# Mutating a minibinder against a JAB domain protein

The target was a JAB domain-containing protein from Rhodoferax sp.

Target sequence: MPGFTQVVRIGPTAIQHVRKHRQIRPQSSEAGGQLFGSITTDEVTISVATGLYKNDGRGRYHYRSNPEAAQSAIERHARTGHLYLGDWHTHAESVPQTSLDDVDAMARLVAKSALNSDAILMLIVGQSEGIDGLRLKTVGRFRSDDWVLLQVTGSFGG

The starting design was a minibinder of 69 residues.

Starting sequence: MELVFIPPLDGDVNLLELDSDGVVTLYFKDGRRTRFRFSRAEIRRLRREYGSRWLVYLYREAIARDRAQ

The site consisted mainly of target strands around Val7–Ile10 and Asp146–Val152, with neighbouring loops and helices. The binder's first strand formed backbone hydrogen bonds with both segments, and its second strand paired with the latter. Its first helix met target Phe156, while its second reached target Thr5 and Asp42.

All structures and outcomes here were computed rather than measured. Each step mutated the working design, the best found up to then, and was compared with it. Residues belong to the binder unless marked as the target's.

## Leu18Gln and Arg47Ala

For Leu18Gln with Arg47Ala, the prediction was much weaker binding. Leu18, in the second strand, and Arg47, in the first helix, had both rested against target Phe156, and Arg47 had hydrogen-bonded to its backbone. The variant gave no reliable model of the complex. A polar glutamine and a short alanine may have left the aromatic ring poorly covered, but their effects could not be separated.

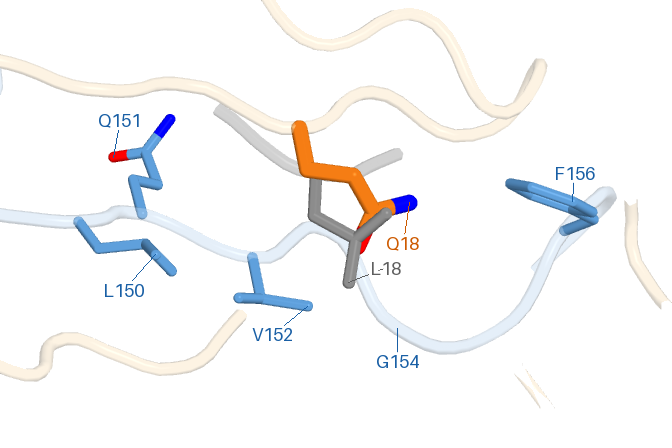
Leu18Gln near target Gln151, Val152 and Phe156, with the old side chain gray, the new one orange and target residues blue. Here and below, any dashes link polar atoms that lie close in one sampled model; the discussion ignores those that don't recur across predictions.

## Val4Ile and Val56Ile

As a result of Val4Ile and Val56Ile, predicted affinity was essentially neither gained nor lost. In the first strand, Ile4 preserved valine's contacts with target Val7 and Arg9 and its backbone bond to target Leu150. In the second helix, Ile56 met target Val7 more fully. The extra methylene groups evidently fitted, but were not kept.

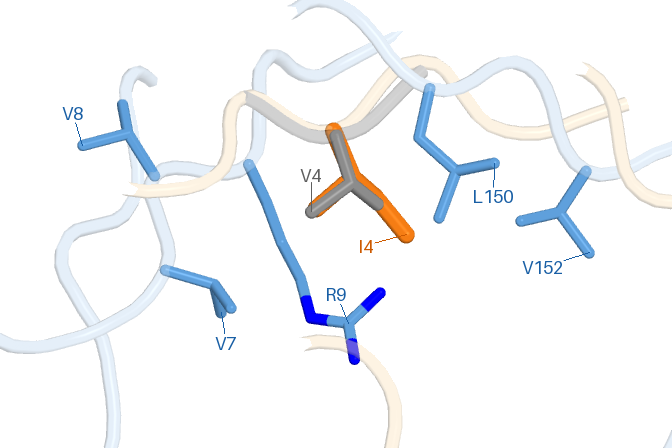
Val4Ile beside target Val7, Arg9 and Leu150.

## Leu18Ala

Variant Leu18Ala showed a large loss in predicted affinity. Alanine retained the backbone bonds to target Gln151 and Thr153 and still touched target Phe156, although Arg47 no longer packed against that ring. A methyl group buries much less surface than leucine, so this position probably needed hydrophobic bulk as well as strand pairing.

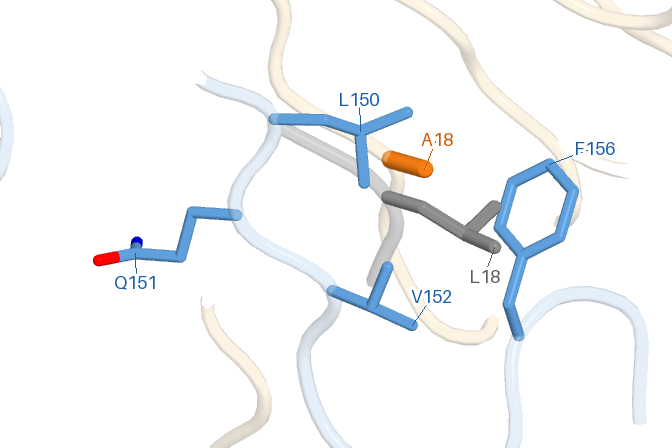
Leu18Ala beside target Gln151, Val152 and Phe156.

## Met1Leu and Glu2Gln

Met1Leu with Glu2Gln gave roughly equal predicted affinity and was not adopted. At the amino terminus, leucine took over methionine's contact with target Gln151. Gln2, in the first strand, kept the backbone bond to target Val152 but lost glutamate's salt bridge to target Arg9. That charge pair therefore appeared dispensable, at least alongside Leu1.

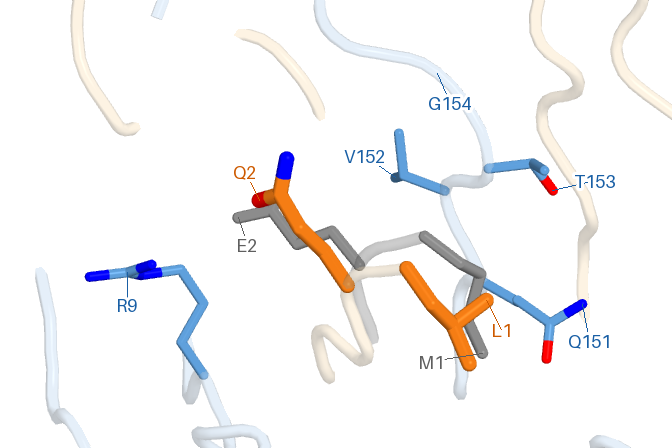
Met1Leu and Glu2Gln near target Arg9, Gln151 and Val152.

## Glu2Val

The binder bearing Glu2Val was predicted to engage the target far less tightly than the working design. Valine kept the backbone bond to target Val152 and touched target Arg9 and Gly157, but the salt bridge disappeared, as did the packing of Arg47 on target Phe156. Since glutamine had been tolerated, lost charge was an unlikely sole cause. A longer, polar side chain probably suited the neighbouring arginine better.

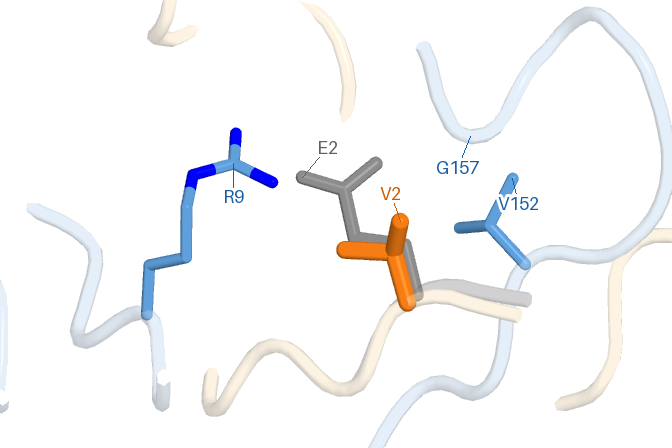
Glu2Val beside target Arg9, Val152 and Gly157.

## Phe5Tyr

The Phe5Tyr variant was predicted to be a much weaker binder. Phe5, in the first strand, had sat among target Leu136, Trp147 and Leu149. Tyrosine kept those neighbours, reached target Ile10 and hydrogen-bonded to the backbone of target Leu134. Despite the added contacts, its hydroxyl may have crowded this nonpolar pocket or been costly to remove from water.

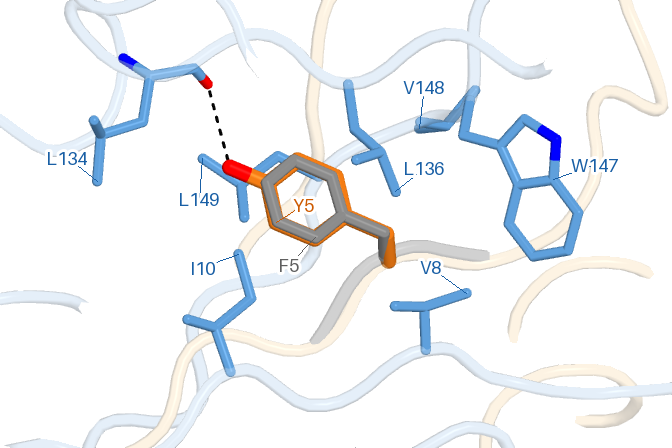
Phe5Tyr among target Ile10, Leu134, Leu136, Trp147 and Leu149.

## Pro8Phe and Arg53Glu

For Pro8Phe with Arg53Glu, the computed verdict was far worse. Pro8, in a loop, had lain against target Phe4, Asp146 and Trp147, while Arg53, in the second helix, had formed a salt bridge with target Asp42. No dependable bound arrangement emerged. The bulky ring might have disrupted the loop, or glutamate might have repelled the aspartate; neither was tested alone.

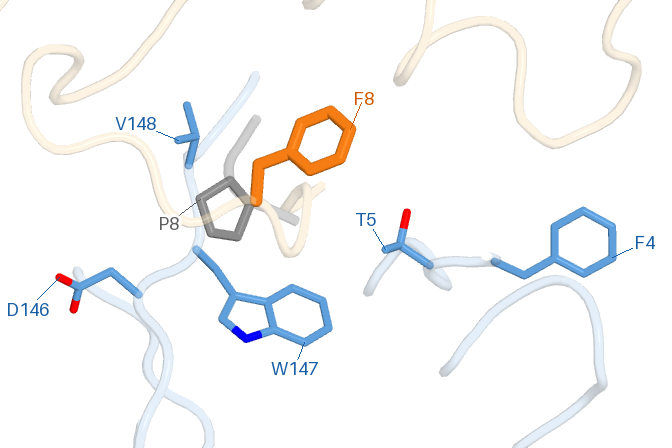
Pro8Phe near target Phe4, Asp146 and Trp147.

## Asn14Arg

With Asn14Arg, modelled affinity neither rose nor fell appreciably, and asparagine stayed. This second-strand residue had hydrogen-bonded to target Arg135, whereas arginine only grazed target Asp132, Val148 and Leu149. The original bond apparently contributed little.

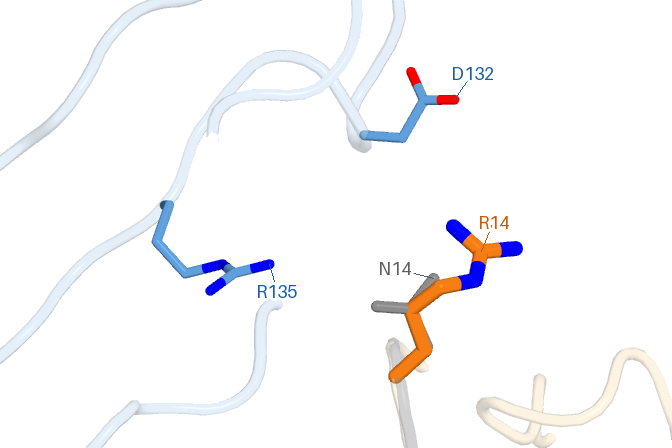
Asn14Arg near target Asp132 and Arg135.

## Pro7Val

Variant Pro7Val showed no clear change in predicted affinity and was set aside. Pro7, just beyond the first strand, had rested on target Phe4 and Trp147. Valine, which has the backbone NH that proline lacks, instead packed against target Val148 and hydrogen-bonded to its backbone, while Leu9 paired with target Asp146. The extended pairing may simply have offset the lost aromatic contacts.

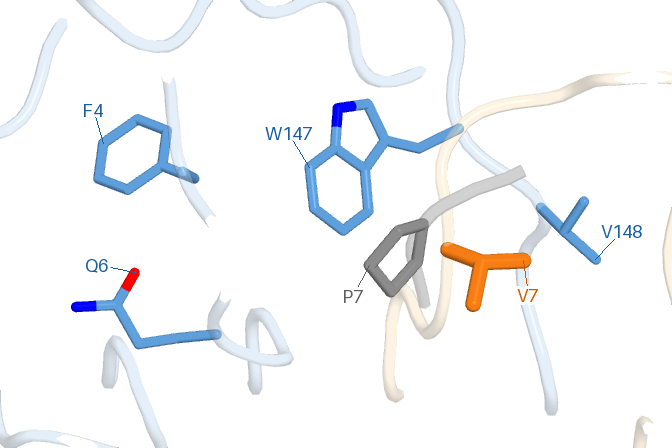
Pro7Val near target Phe4, Trp147 and Val148.

## Ser20Gly

Ser20Gly left predicted affinity about level, so serine remained. This loop residue only brushed target Gly154 and Phe156, and glycine was similarly peripheral. There was probably little interaction to lose.

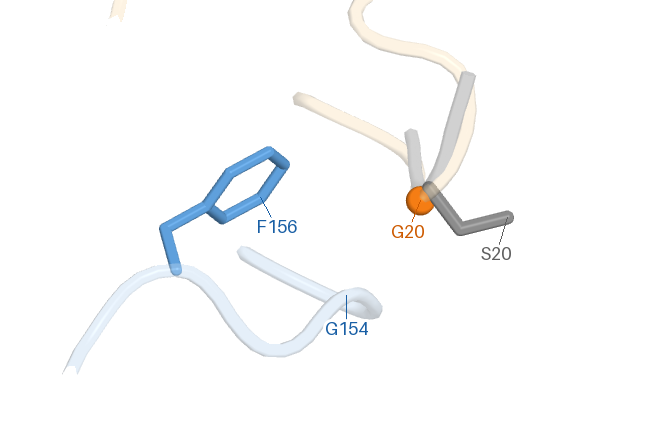
Ser20Gly near target Gly154 and Phe156.

## Ile6Val

The binder bearing Ile6Val was predicted to engage the target more tightly and became the working design. Both β-branched residues, at the end of the first strand, packed on target Val148 and paired with its backbone. Elsewhere, Arg53 gained a hydrogen bond to target Thr5, and Tyr59 reached target Val148. The smaller side chain may have let the second helix settle closer.

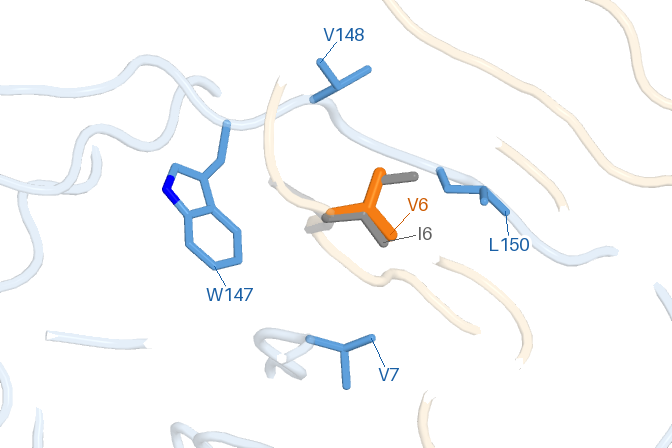
Ile6Val near target Val7, Val148 and Leu150.

## Phe5Met and Val6Lys

The variant combining Phe5Met and Val6Lys was expected to bind far more weakly. It could not be placed on the target with confidence. Flexible methionine replaced the ring in the pocket by target Trp147, and charged lysine replaced the valine against target Val148. Either could have undermined the first strand's hydrophobic packing.

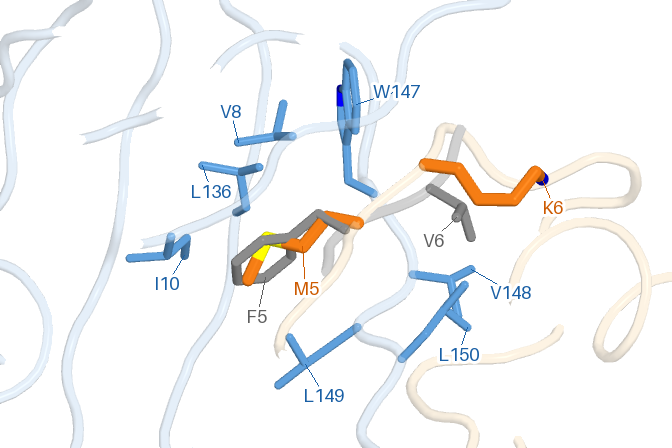
Phe5Met and Val6Lys near target Leu136, Trp147, Val148 and Leu149.

## Ser52Pro

For Ser52Pro, the prediction was little difference, and the mutation was dropped. Ser52, in the loop before the second helix, had made a backbone hydrogen bond to target Arg9. Proline leaned on target Asp42 instead, and Arg53 lost its bond to target Thr5. Neither hydrogen bond seemed essential.

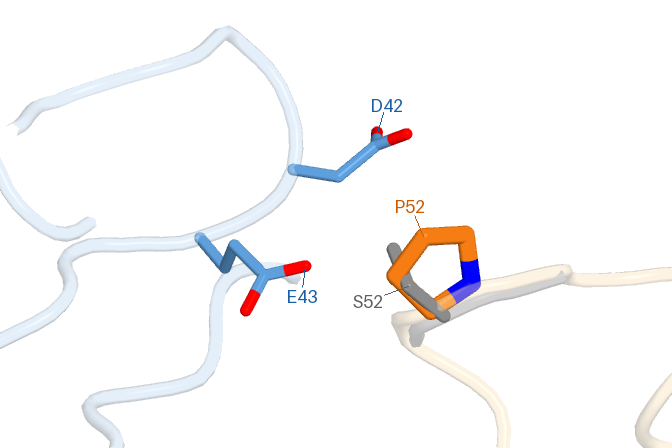
Ser52Pro beside target Asp42 and Glu43.

## Leu55Pro and Val56Phe

As a result of Leu55Pro and Val56Phe, predicted affinity was gained, and both entered the working design. In the second helix, Leu55 had packed on target Leu150 and Val152, and Val56 on target Thr5. Their replacements made only glancing contacts, proline with target Arg9 and Leu150, and phenylalanine with target Phe4 and Val7.

Those contacts did not explain the gain. However, Trp54 shifted from target Phe156 to target Val152, while Glu2 and Leu3 added packing on target Arg9 and Ile10, respectively. The pair may have reseated the binder, though neither mutation could be credited alone.

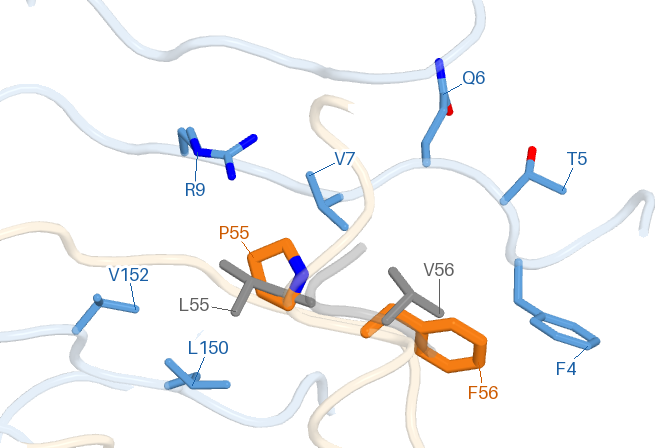
Leu55Pro and Val56Phe near target Phe4, Val7, Arg9 and Leu150.

## Ser20Lys

Variant Ser20Lys brought no real change in computed affinity and was not retained. Like serine, lysine merely skimmed target Thr153, Gly154 and Phe156. Tolerance of both glycine and a long, charged side chain suggested that this loop position faced mostly solvent.

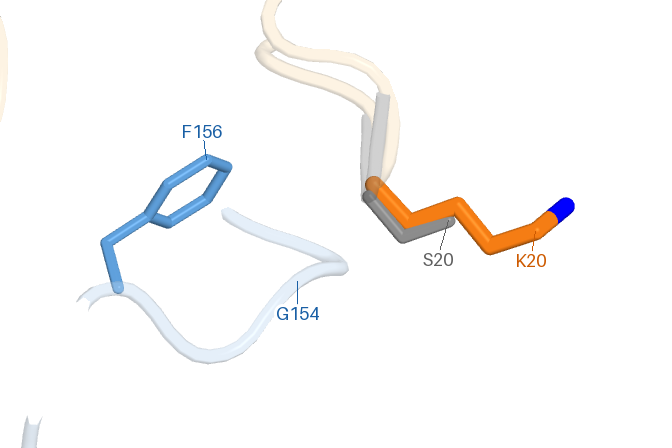
Ser20Lys near target Gly154 and Phe156.

## Phe5Leu

Phe5Leu led to a steep fall in predicted affinity. Leucine kept the backbone bond to target Val8 and contacts with target Leu136, Trp147 and Leu149, and gained target Ile10. It lost target Leu123, which phenylalanine reached in the working design. Together with the tyrosine result, this suggested a pocket fitted to a flat, unsubstituted ring.

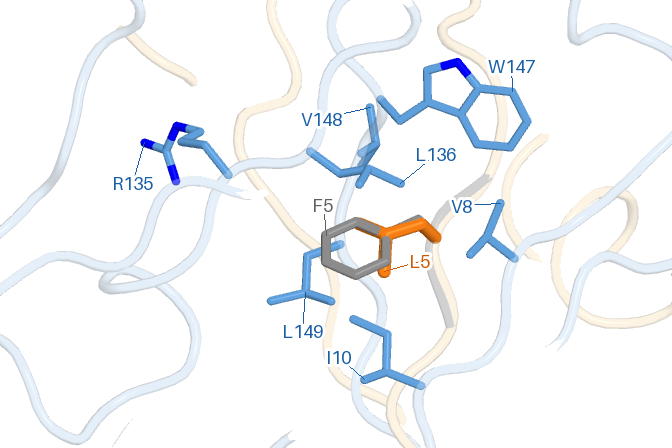
Phe5Leu among target Ile10, Leu136, Trp147 and Leu149.

## Leu15Trp and Arg40Met

The binder bearing Leu15Trp and Arg40Met was predicted to hold the target about as tightly as the working design, which stood. In the second strand, tryptophan kept leucine's contacts with target Ile131, Asp132 and Leu149. In the first helix, Met40 exchanged arginine's hydrogen bond to the backbone of target Ser155 for packing on target Phe156. Both sites seemed accommodating, although opposing effects could have cancelled.

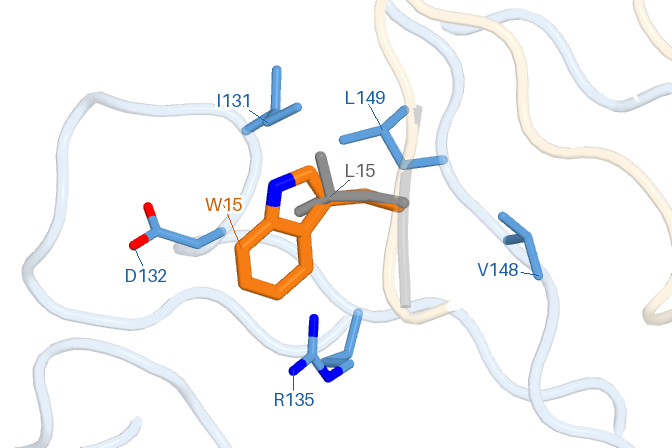
Leu15Trp near target Ile131, Asp132 and Leu149.

## The final design

The best design carried Ile6Val, Leu55Pro and Val56Phe. It was predicted to bind far better than the starting design, through a confidently modelled interface.

Final sequence: MELVFVPPLDGDVNLLELDSDGVVTLYFKDGRRTRFRFSRAEIRRLRREYGSRWPFYLYREAIARDRAQ

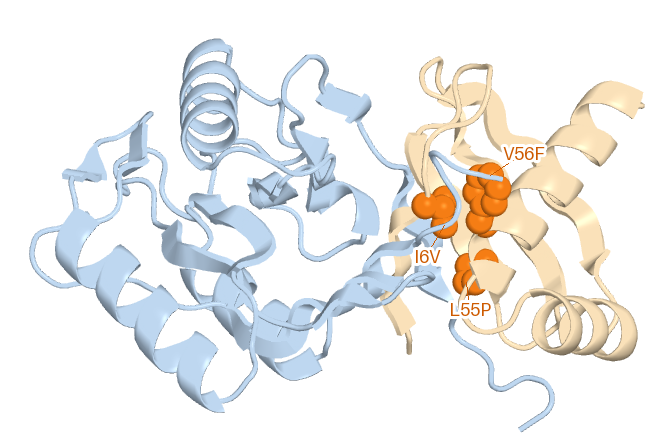
The final complex, with the target pale blue, the binder pale orange and side chains that differ from the start as orange spheres.

## What the target wanted

The predictions favored two binder strands paired with the target backbone and supported by closely fitting side chains. Position 5 needed phenylalanine in the pocket of target Leu123, Leu136, Trp147 and Leu149. Position 18 needed leucine's hydrophobic bulk beside target Phe156. Position 6 did best with a compact valine against target Val148, and position 2 with a long polar residue near target Arg9. Proline and phenylalanine were favored together at 55 and 56, while positions 7, 14, 20 and 52 tolerated the substitutions tried.

The predictions argued against tyrosine or leucine at 5, alanine at 18 and valine at 2. Paired mutations also advised caution over charge at 6 and over disturbing Pro8, Arg47 or Arg53, although individual blame remained unresolved. Overall, side-chain fit appeared to matter more than adding hydrogen bonds.